# Shaping a Minibinder Against an ABC Transporter ATP-Binding Protein

A loop methionine marks the site on our target, an ABC transporter ATP-binding protein from Methylophilaceae. Both helices of the starting design, a 67-residue minibinder, rest against its flexible, nonpolar side chain.

Target sequence: MPSVFLHDPPRPDAETFSLLAGRPVNAHTILARPGLMFDLSLLDNLFIATHLGHAPPNPVAIQQLDQLFMRCGAPIDWPSLAHSFPEQVSATERAKIWISRALLCNPRVLQLQRSDWPIGSLQAAQFQQAYAQQFPWRQLAWLEAHAEEEVIP

Starting binder sequence: PTREERVRQLADVFEGMFPDVDIEVEPLDGGKRLDVRIRPKNPDVSREYVKELLSSFKKAAEFILSR

A model of the two together, with the target as the first chain:
């Protein structure tokens, strides 16, 4: 198994994380999970897997994220992200960030859990419809909490 | 939070997004260095994918630790 050592003081490379060029089937599937780093701004959280704070990410990807949430009636407030922290915003605003974080990894299949979906203005059905309209070549898959919840005696 | 704690938080984020891997963080040299290892959970996960994920994790960790 490969391992990577982190040395003091490291400097981030200019390479982008969005270029995951793996070949396995599972490399194309990303599960969007809640969980932001509390001591990082929303912007840093958004880019933690794909950008490292030095250069903007692919502007096409940013435009696509903006369009996606506009279609959902829940637009991202881009100017606020650099100075907003996870504890300062609603669960809906946090969800836009952890969903977008996953999408910046460019998945062919985005997985979501309904139990993670926030109560608020971001409607899961509207998001699913918007996602399918904007990314017709991609898949969105909802994971159930567990099978016994679907069987009521 | 300590350097190790911050990198473990990052590992939790990555494990959430990439559920086919486990990420181990081990302190070395009295905590001056952190050894990060990414393990596939099944044989379908390619070596190339793990290597690229590890490279991306390293860049993110270096960014976090520089702040």
């Amino acid at each position: 198994m490969p391992s990577v050592f982190l040395h003091d003081p490291p400097r981030p490379d200019a390479e982008t994380f969005s270029l995951l060029a793996g070949r396995p089937v599972n490399a194309h599937t990303i599960l969007a999970r809640p969980g932001l780093m509390f001591d990082l701004s929303l912007l840093d959280n958004l880019f933690i897997a794909t950008h490292l704070g030095h250069a903007p990410p692919n502007p096409v990807a940013i435009q696509q994220l903006d369009q996606l949430f506009m279609r959902c009636g829940a637009p991202i407030d881009w100017p606020s992200l650099a100075h907003s922290f996870p504890e300062q915003v609603s669960a809906t605003e946090r969800a836009k960030i952890w969903i977008s974080r996953a999408l910046l990894c460019n998945p062919r299949v985005l997985q979501l859990q309904r139990s993670d979906w926030p109560i608020g203005s971001l409607q899961a059905a509207q998001f699913q419809q918007a996602y399918a309209q904007q990314f017709p070549w991609r898949q969105l898959a909802w994971l159930e909490a567990h099978a016994e919840e679907e069987v009521i005696p | 939070p300590t350097r190790e704690e911050r990198v473990r938080q990052l590992a939790d984020v990555f494990e959430g997004m990439f559920p086919d891997v486990d990420i181990e963080v081990e302190p070395l040299d009295g905590g001056k260095r952190l050894d990060v290892r990414i393990r596939p959970k099944n044989p379908d996960v390619s070596r190339e994918y793990v290597k690229e994920l590890l490279s991306s994790f390293k860049k993110a960790a270096e960014f976090i630790l520089s702040r």

All structures here are predicted, and every binding outcome is computed from them rather than measured.

The binder's first helix meets target Met37, Ala49 and Arg101, while its second covers Ile48 and Leu52. Binder Arg6 and Arg67 form salt bridges with target Asp39 and Asp44, respectively. Each design makes substitutions in the parent sequence, meaning the best binder so far.

## Phe14→Asn + Phe18→Tyr + Leu34→Met + Asp35→Phe

Binder Phe14 rests on target Ala49 and Phe18 on Ile30, while Leu34 and Asp35 graze the target strand around Phe5. Applied to the parent sequence, these substitutions are predicted to disfavor binding strongly. No reliable complex emerges. Adding polarity to two hydrophobic contacts may be responsible, but no substitution is isolated.

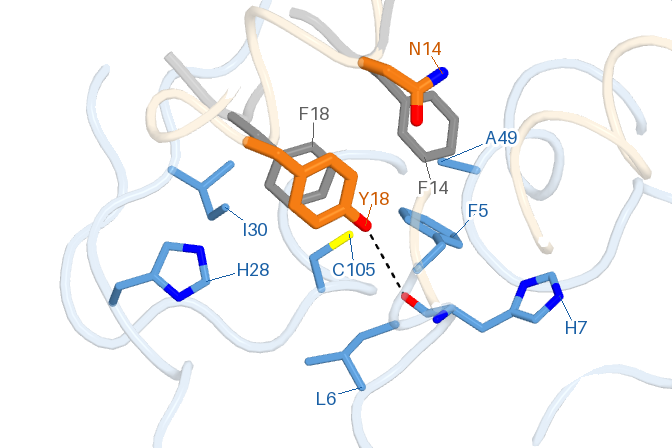
Phe18→Tyr and Phe14→Asn, with old side chains gray, new ones orange, and target residues, including Ile30 and Ala49, blue. These views use one predicted model apiece and draw its polar contacts as dashes; the text goes by what most predictions agree on, which may be fewer bonds.

## Ala60→Leu

Ala60, in the binder's second helix, sits against target Ile48. The modeled complex suggests that leucine greatly loosens binding. It reaches target Leu52 as well, but the binder shifts and its Met17 loses a backbone hydrogen bond to target Leu31. The larger side chain probably props the surfaces apart.

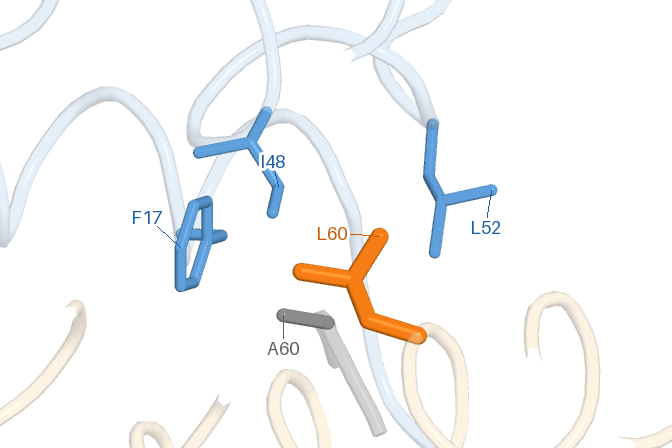
Ala60→Leu beside target Phe17, Ile48 and Leu52.

## Ser56→Leu

One turn earlier, binder Ser56 brushes target Leu20. Our model estimates that leucine diminishes binding. It fits more closely against Leu20, yet binder Met17 loses its backbone hydrogen bond and Phe18 leaves target Ile30. The local gain seems to cost more valuable contacts elsewhere.

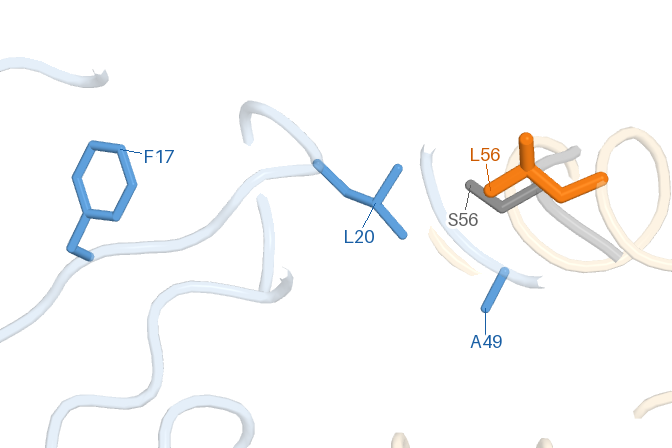
Ser56→Leu beside target Phe17, Leu20 and Ala49.

## Ile64→Ser

Late in the second helix, binder Ile64 spans target Met37 and Ile48. Serine here is predicted to disfavor binding. The binder shifts, and serine only skims target Met37 and Leu40, probably being too small and polar to cover this hydrophobic patch.

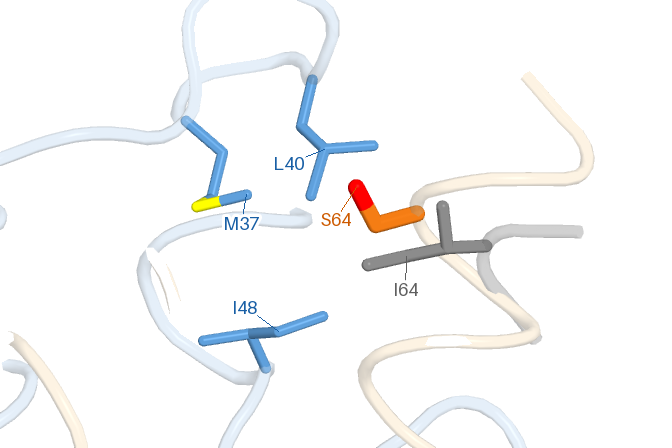
Ile64→Ser with target Met37, Leu40 and Ile48.

## Arg6→Leu

Arg6, in the binder's first helix, pairs with target Asp39. The modeled complex suggests that leucine tightens binding, and this design becomes the parent sequence. The binder shifts, leaving Leu6 in light contact with target Met37 and Asp39. These contacts do not explain the gain, although an exposed salt bridge often contributes little because water competes for both charges.

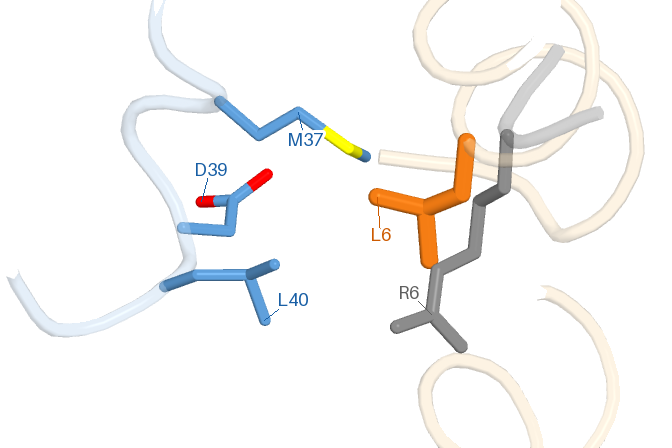
Arg6→Leu near target Met37, Asp39 and Leu40.

## Leu6→Phe + Leu53→Glu + Phe63→Met

Binder Leu6 grazes target Met37 and Asp39, Leu53 has no lasting target contact, and Phe63 lies against target Asp44 and Leu52. Our model estimates that the combination sharply diminishes binding. The binder cannot be placed reliably. Losing the ring at 63 may matter, or a charge at 53 may disturb the binder's fold.

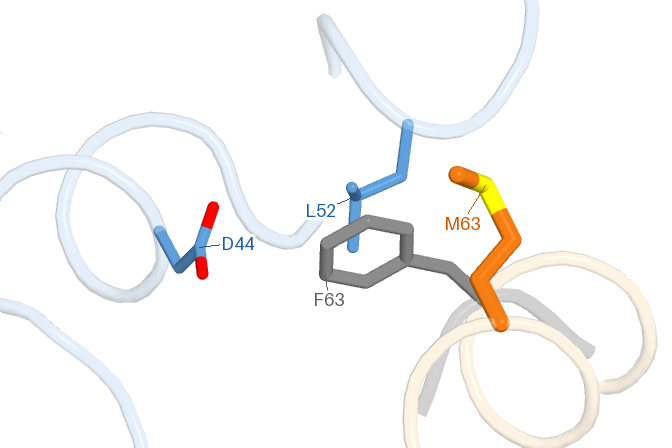
Phe63→Met with target Asp44 and Leu52.

## Leu10→Ala

Leu10, in the binder's first helix, nestles against target Met37 and Ile48. Applied to the parent sequence, alanine is expected to disfavor binding. It keeps only a faint contact with Met37, and binder Phe63 slides from target Leu52 to His51. Shortening the side chain probably leaves the patch underfilled.

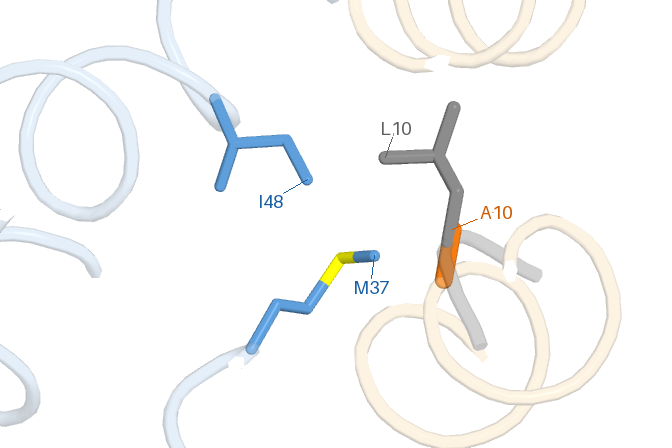
Leu10→Ala beside target Met37 and Ile48.

## Val7→Ile + Gln9→Arg + Leu10→Ala

In the same helix, Val7 has no steady target partner, Gln9 brushes target Met37, and Leu10 covers Met37 and Ile48. The modeled complex suggests much looser binding. Binder Arg9 gains a salt bridge to target Asp39, but Ala10 scarcely reaches Met37, and binder Phe63 leaves target Leu52. The charge pair apparently cannot make up for lost packing.

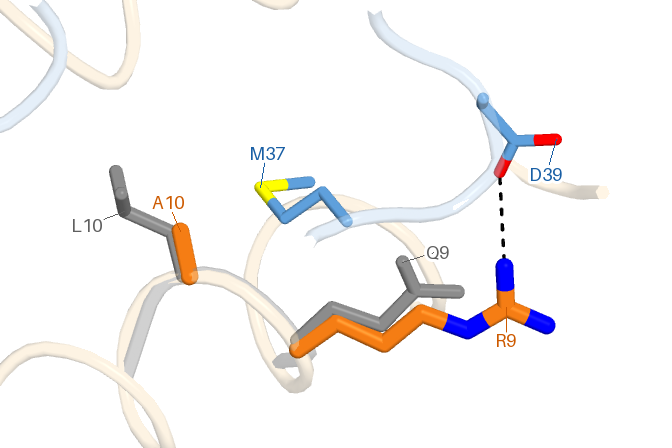
Leu10→Ala and Gln9→Arg near target Met37 and Asp39, with the old binder overlaid on the new pose.

## Arg47→Glu

Arg47 begins the binder's second helix and makes no persistent target contact. Our model estimates that glutamate leaves binding about the same, so the parent sequence stays. Although the binder shifts, Glu47 also finds no partner, which may be why reversing the charge matters little.

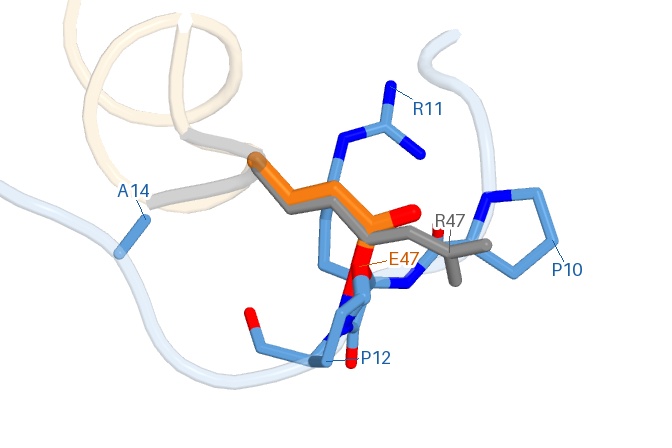
Arg47→Glu near target Pro10, Arg11 and Pro12, with the old binder overlaid on the new pose.

## Phe18→Tyr + Asp20→Val + Ala60→Gly + Arg67→Gln

Binder Phe18 contacts target Ile30 and Cys105, Ala60 meets target Ile48, and Arg67 now leans on target Leu40; binder Asp20 has no steady partner. Together, the substitutions are predicted to disfavor binding strongly. No dependable arrangement results. A buried tyrosine hydroxyl or a helix-weakening glycine could contribute, but their effects cannot be separated.

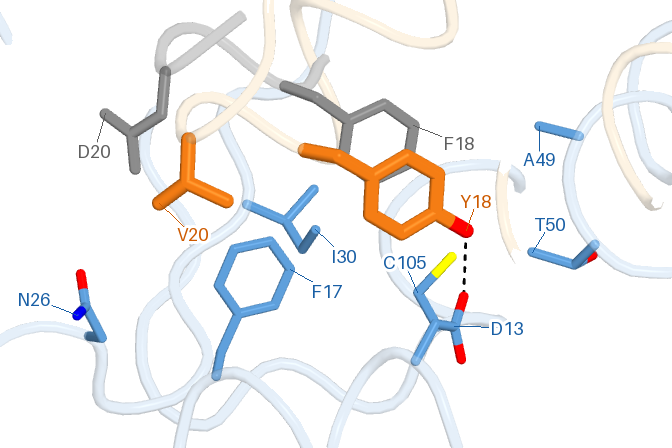
Phe18→Tyr and Asp20→Val with target Ile30, Ala49 and Cys105.

## Glu52→Arg + Ile64→Met + Arg67→His

Binder Glu52 skims target Ser18 through Leu20, Ile64 covers target Met37 and Ile48, and Arg67 meets target Leu40. Modeling suggests that this set greatly loosens binding. The binder's placement becomes uncertain, perhaps because two neighboring contacts with the hydrophobic patch change at once.

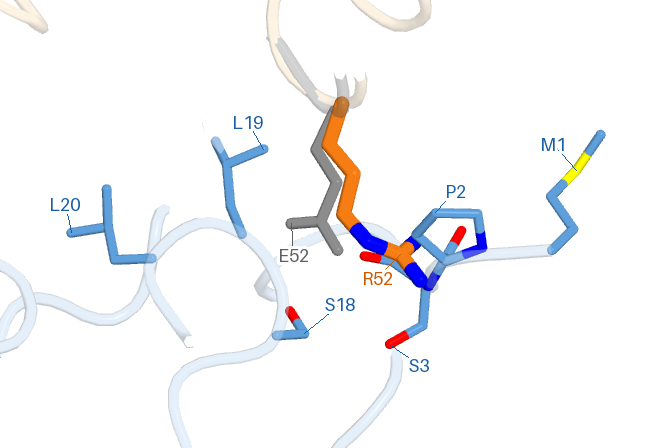
Glu52→Arg near target Ser18, Leu19 and Leu20, with the variant overlaid on the earlier pose.

## Leu10→Ile + Asp44→Pro + Glu52→Arg + Leu53→Ala

Binder Leu10 rests on target Met37 and Ile48, and Glu52 grazes target Ser18 through Leu20. The binder's own Asp44 and Leu53 lack steady target contacts. Our model estimates sharply diminished binding. With no trustworthy complex to inspect, the cause is unclear, though a rigid proline or a shortened side chain at 53 could unsettle the fold.

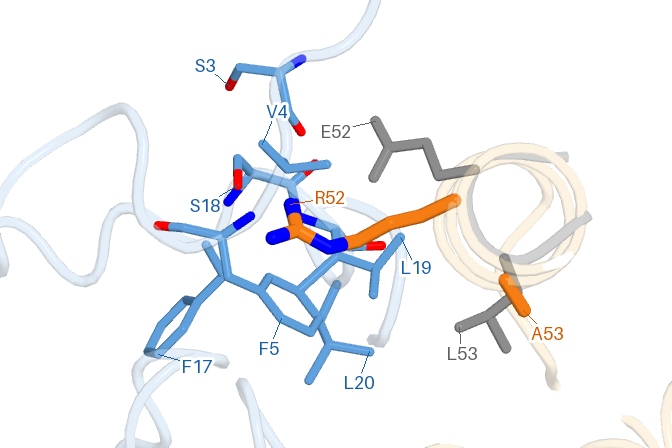
Glu52→Arg and Leu53→Ala near target Phe17 through Leu20, with the variant overlaid on the earlier pose.

## Pro1→His

The binder's first residue, Pro1, lies against target Asp39. Histidine is predicted to be roughly binding-neutral and is not retained. It only brushes target Phe38 and Asp39 as the binder shifts, suggesting that this terminal contact is worth little.

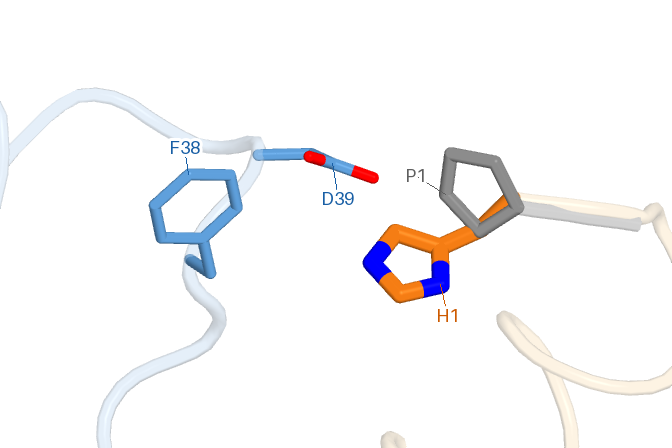
Pro1→His near target Phe38 and Asp39, with the old binder overlaid on the new pose.

## Gln9→Leu + Gly16→Asn + Asp44→Glu

In the binder's first helix, Gln9 grazes target Met37 and Gly16 grazes target Leu31 and Arg33; binder Asp44 has no steady partner. Modeling suggests that these substitutions greatly loosen binding. No convincing complex forms. Asparagine may crowd a space that suits glycine, but it is not tested alone.

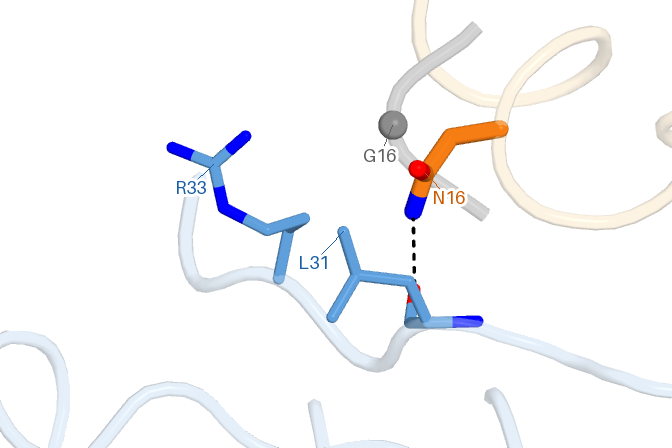
Gly16→Asn beside target Leu31 and Arg33.

## Leu10→Ala + Glu52→Arg + Ser56→Asn + Lys59→Arg

Binder Leu10 covers target Met37 and Ile48. Along the second helix, Glu52 skims target Ser18 through Leu20, Ser56 brushes target Ala49, and Lys59 rests on target His54. Our model estimates that the combination boosts binding, and all four substitutions enter the parent sequence.

Asn56 now hydrogen-bonds to the backbone of target Ala49, and Arg59 to His54. As the binder resettles, its Phe14 gains target Ile48, which its Ile64 releases, and its Met17 gains target Ala49 and Ala102. These additions plausibly offset Leu10→Ala, which is unfavorable alone, although no single substitution can take the credit.

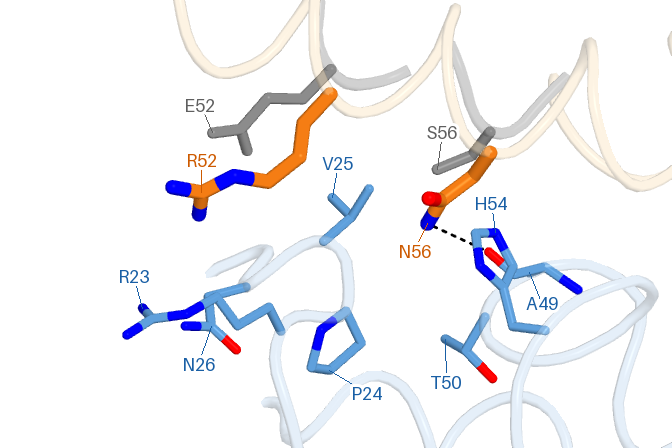
Glu52→Arg and Ser56→Asn with target Arg23, Ala49 and His54.

## Arg8→Lys + Leu34→Phe + Arg47→Glu

Binder Arg8 and Arg47 lie in helices and Leu34 in the second strand, none in steady contact with the target. Applied to the parent sequence, the substitutions are predicted to favor binding, and all three are kept.

The Phe34 backbone hydrogen-bonds to target Ser3 and Phe5, Glu47 lies against target Arg11, and Lys8 stays unengaged. Strand pairing may explain the gain, but because those bonds use backbone atoms, any help from the ring is probably indirect. Arg47→Glu alone is about neutral in an earlier parent sequence, so its share is uncertain.

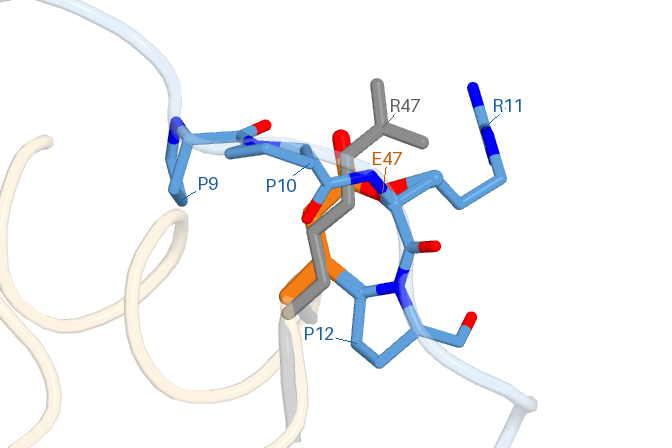
Arg47→Glu near target Pro10, Arg11 and Pro12, with the old binder overlaid on the new pose.

## Leu6→Phe + Glu48→Trp + Arg59→His

Binder Leu6 now rests on target Asp39 and Arg59 on target His54, while Glu48 has no steady partner. The modeled complex suggests much looser binding. Phe6 keeps the Asp39 contact and Trp48 finds none, but His59 loses His54. Binder Phe18, Ala60 and Phe63 also shed contacts. Histidine's shorter reach may contribute to this displacement.

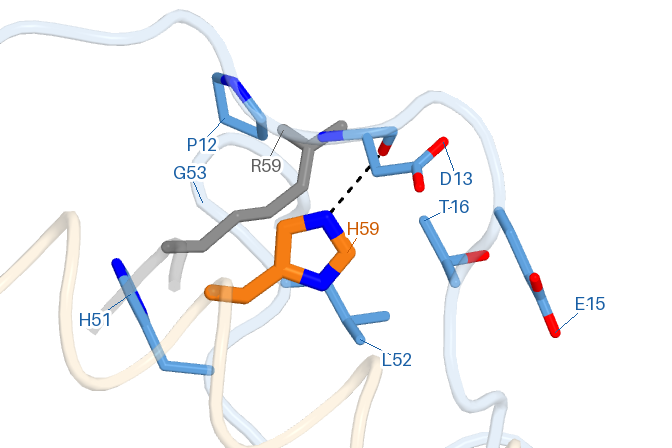
Arg59→His near target Asp13, Thr16 and His51.

## Arg33→His + Ser46→Glu + Glu47→His

Binder Arg33 grazes target Ser3 and Phe5, loop residue Ser46 has no steady partner, and Glu47 meets target Arg11. Our model estimates essentially unchanged binding, so the parent sequence stands. None of the new residues holds a target contact, and binder Pro19 leaves target Leu31, suggesting that these peripheral contacts are dispensable.

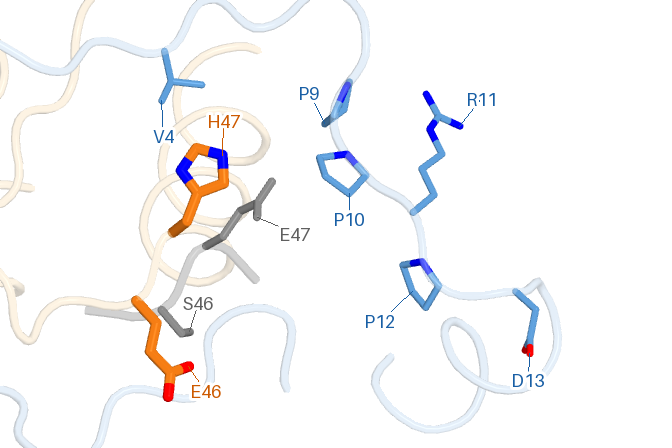
Glu47→His and Ser46→Glu near target Pro10, Arg11 and Pro12.

## The resulting binder

The best design carries Arg6→Leu + Arg8→Lys + Leu10→Ala + Leu34→Phe + Arg47→Glu + Glu52→Arg + Ser56→Asn + Lys59→Arg. It is predicted to bind far better than the starting design, and its interface is modeled with confidence.

Final binder sequence: PTREELVKQAADVFEGMFPDVDIEVEPLDGGKRFDVRIRPKNPDVSEEYVKRLLSNFKRAAEFILSR

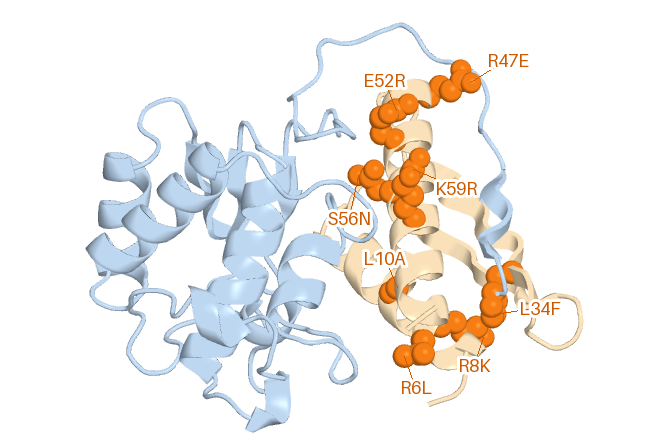
The whole final complex, with the target pale blue, the binder pale orange, and side chains that differ from the start as orange spheres.

## What this target wants from a binder

The predictions favor a closely fitted hydrophobic face. Binder Phe14, Met17 and Phe18 gather around target Ala49, with Met17 also bonding to the backbone of target Leu31. On the second helix, Ala60, Phe63 and Ile64 together cover target Met37, Leu40, Ile48 and Leu52. Single substitutions support a small side chain at binder position 60, a substantial nonpolar one at 64, and leucine over arginine at 6. The case for the phenylalanines rests on their contacts and on combined substitutions.

Around this face, the predictions favor designs with well-placed polar contacts: binder Asn56 at the backbone of target Ala49, Arg59 reaching target His54, and the backbone of binder residues 34 and 36 paired with target Ser3 and Phe5. Binder positions 1, 33, 46 and 47 appear tolerant.

They argue against leucine at 56 or 60, serine at 64, and shortening Leu10 without accompanying changes. Above all, they discourage gaining one local contact at the price of displacing the rest of the hydrophobic face.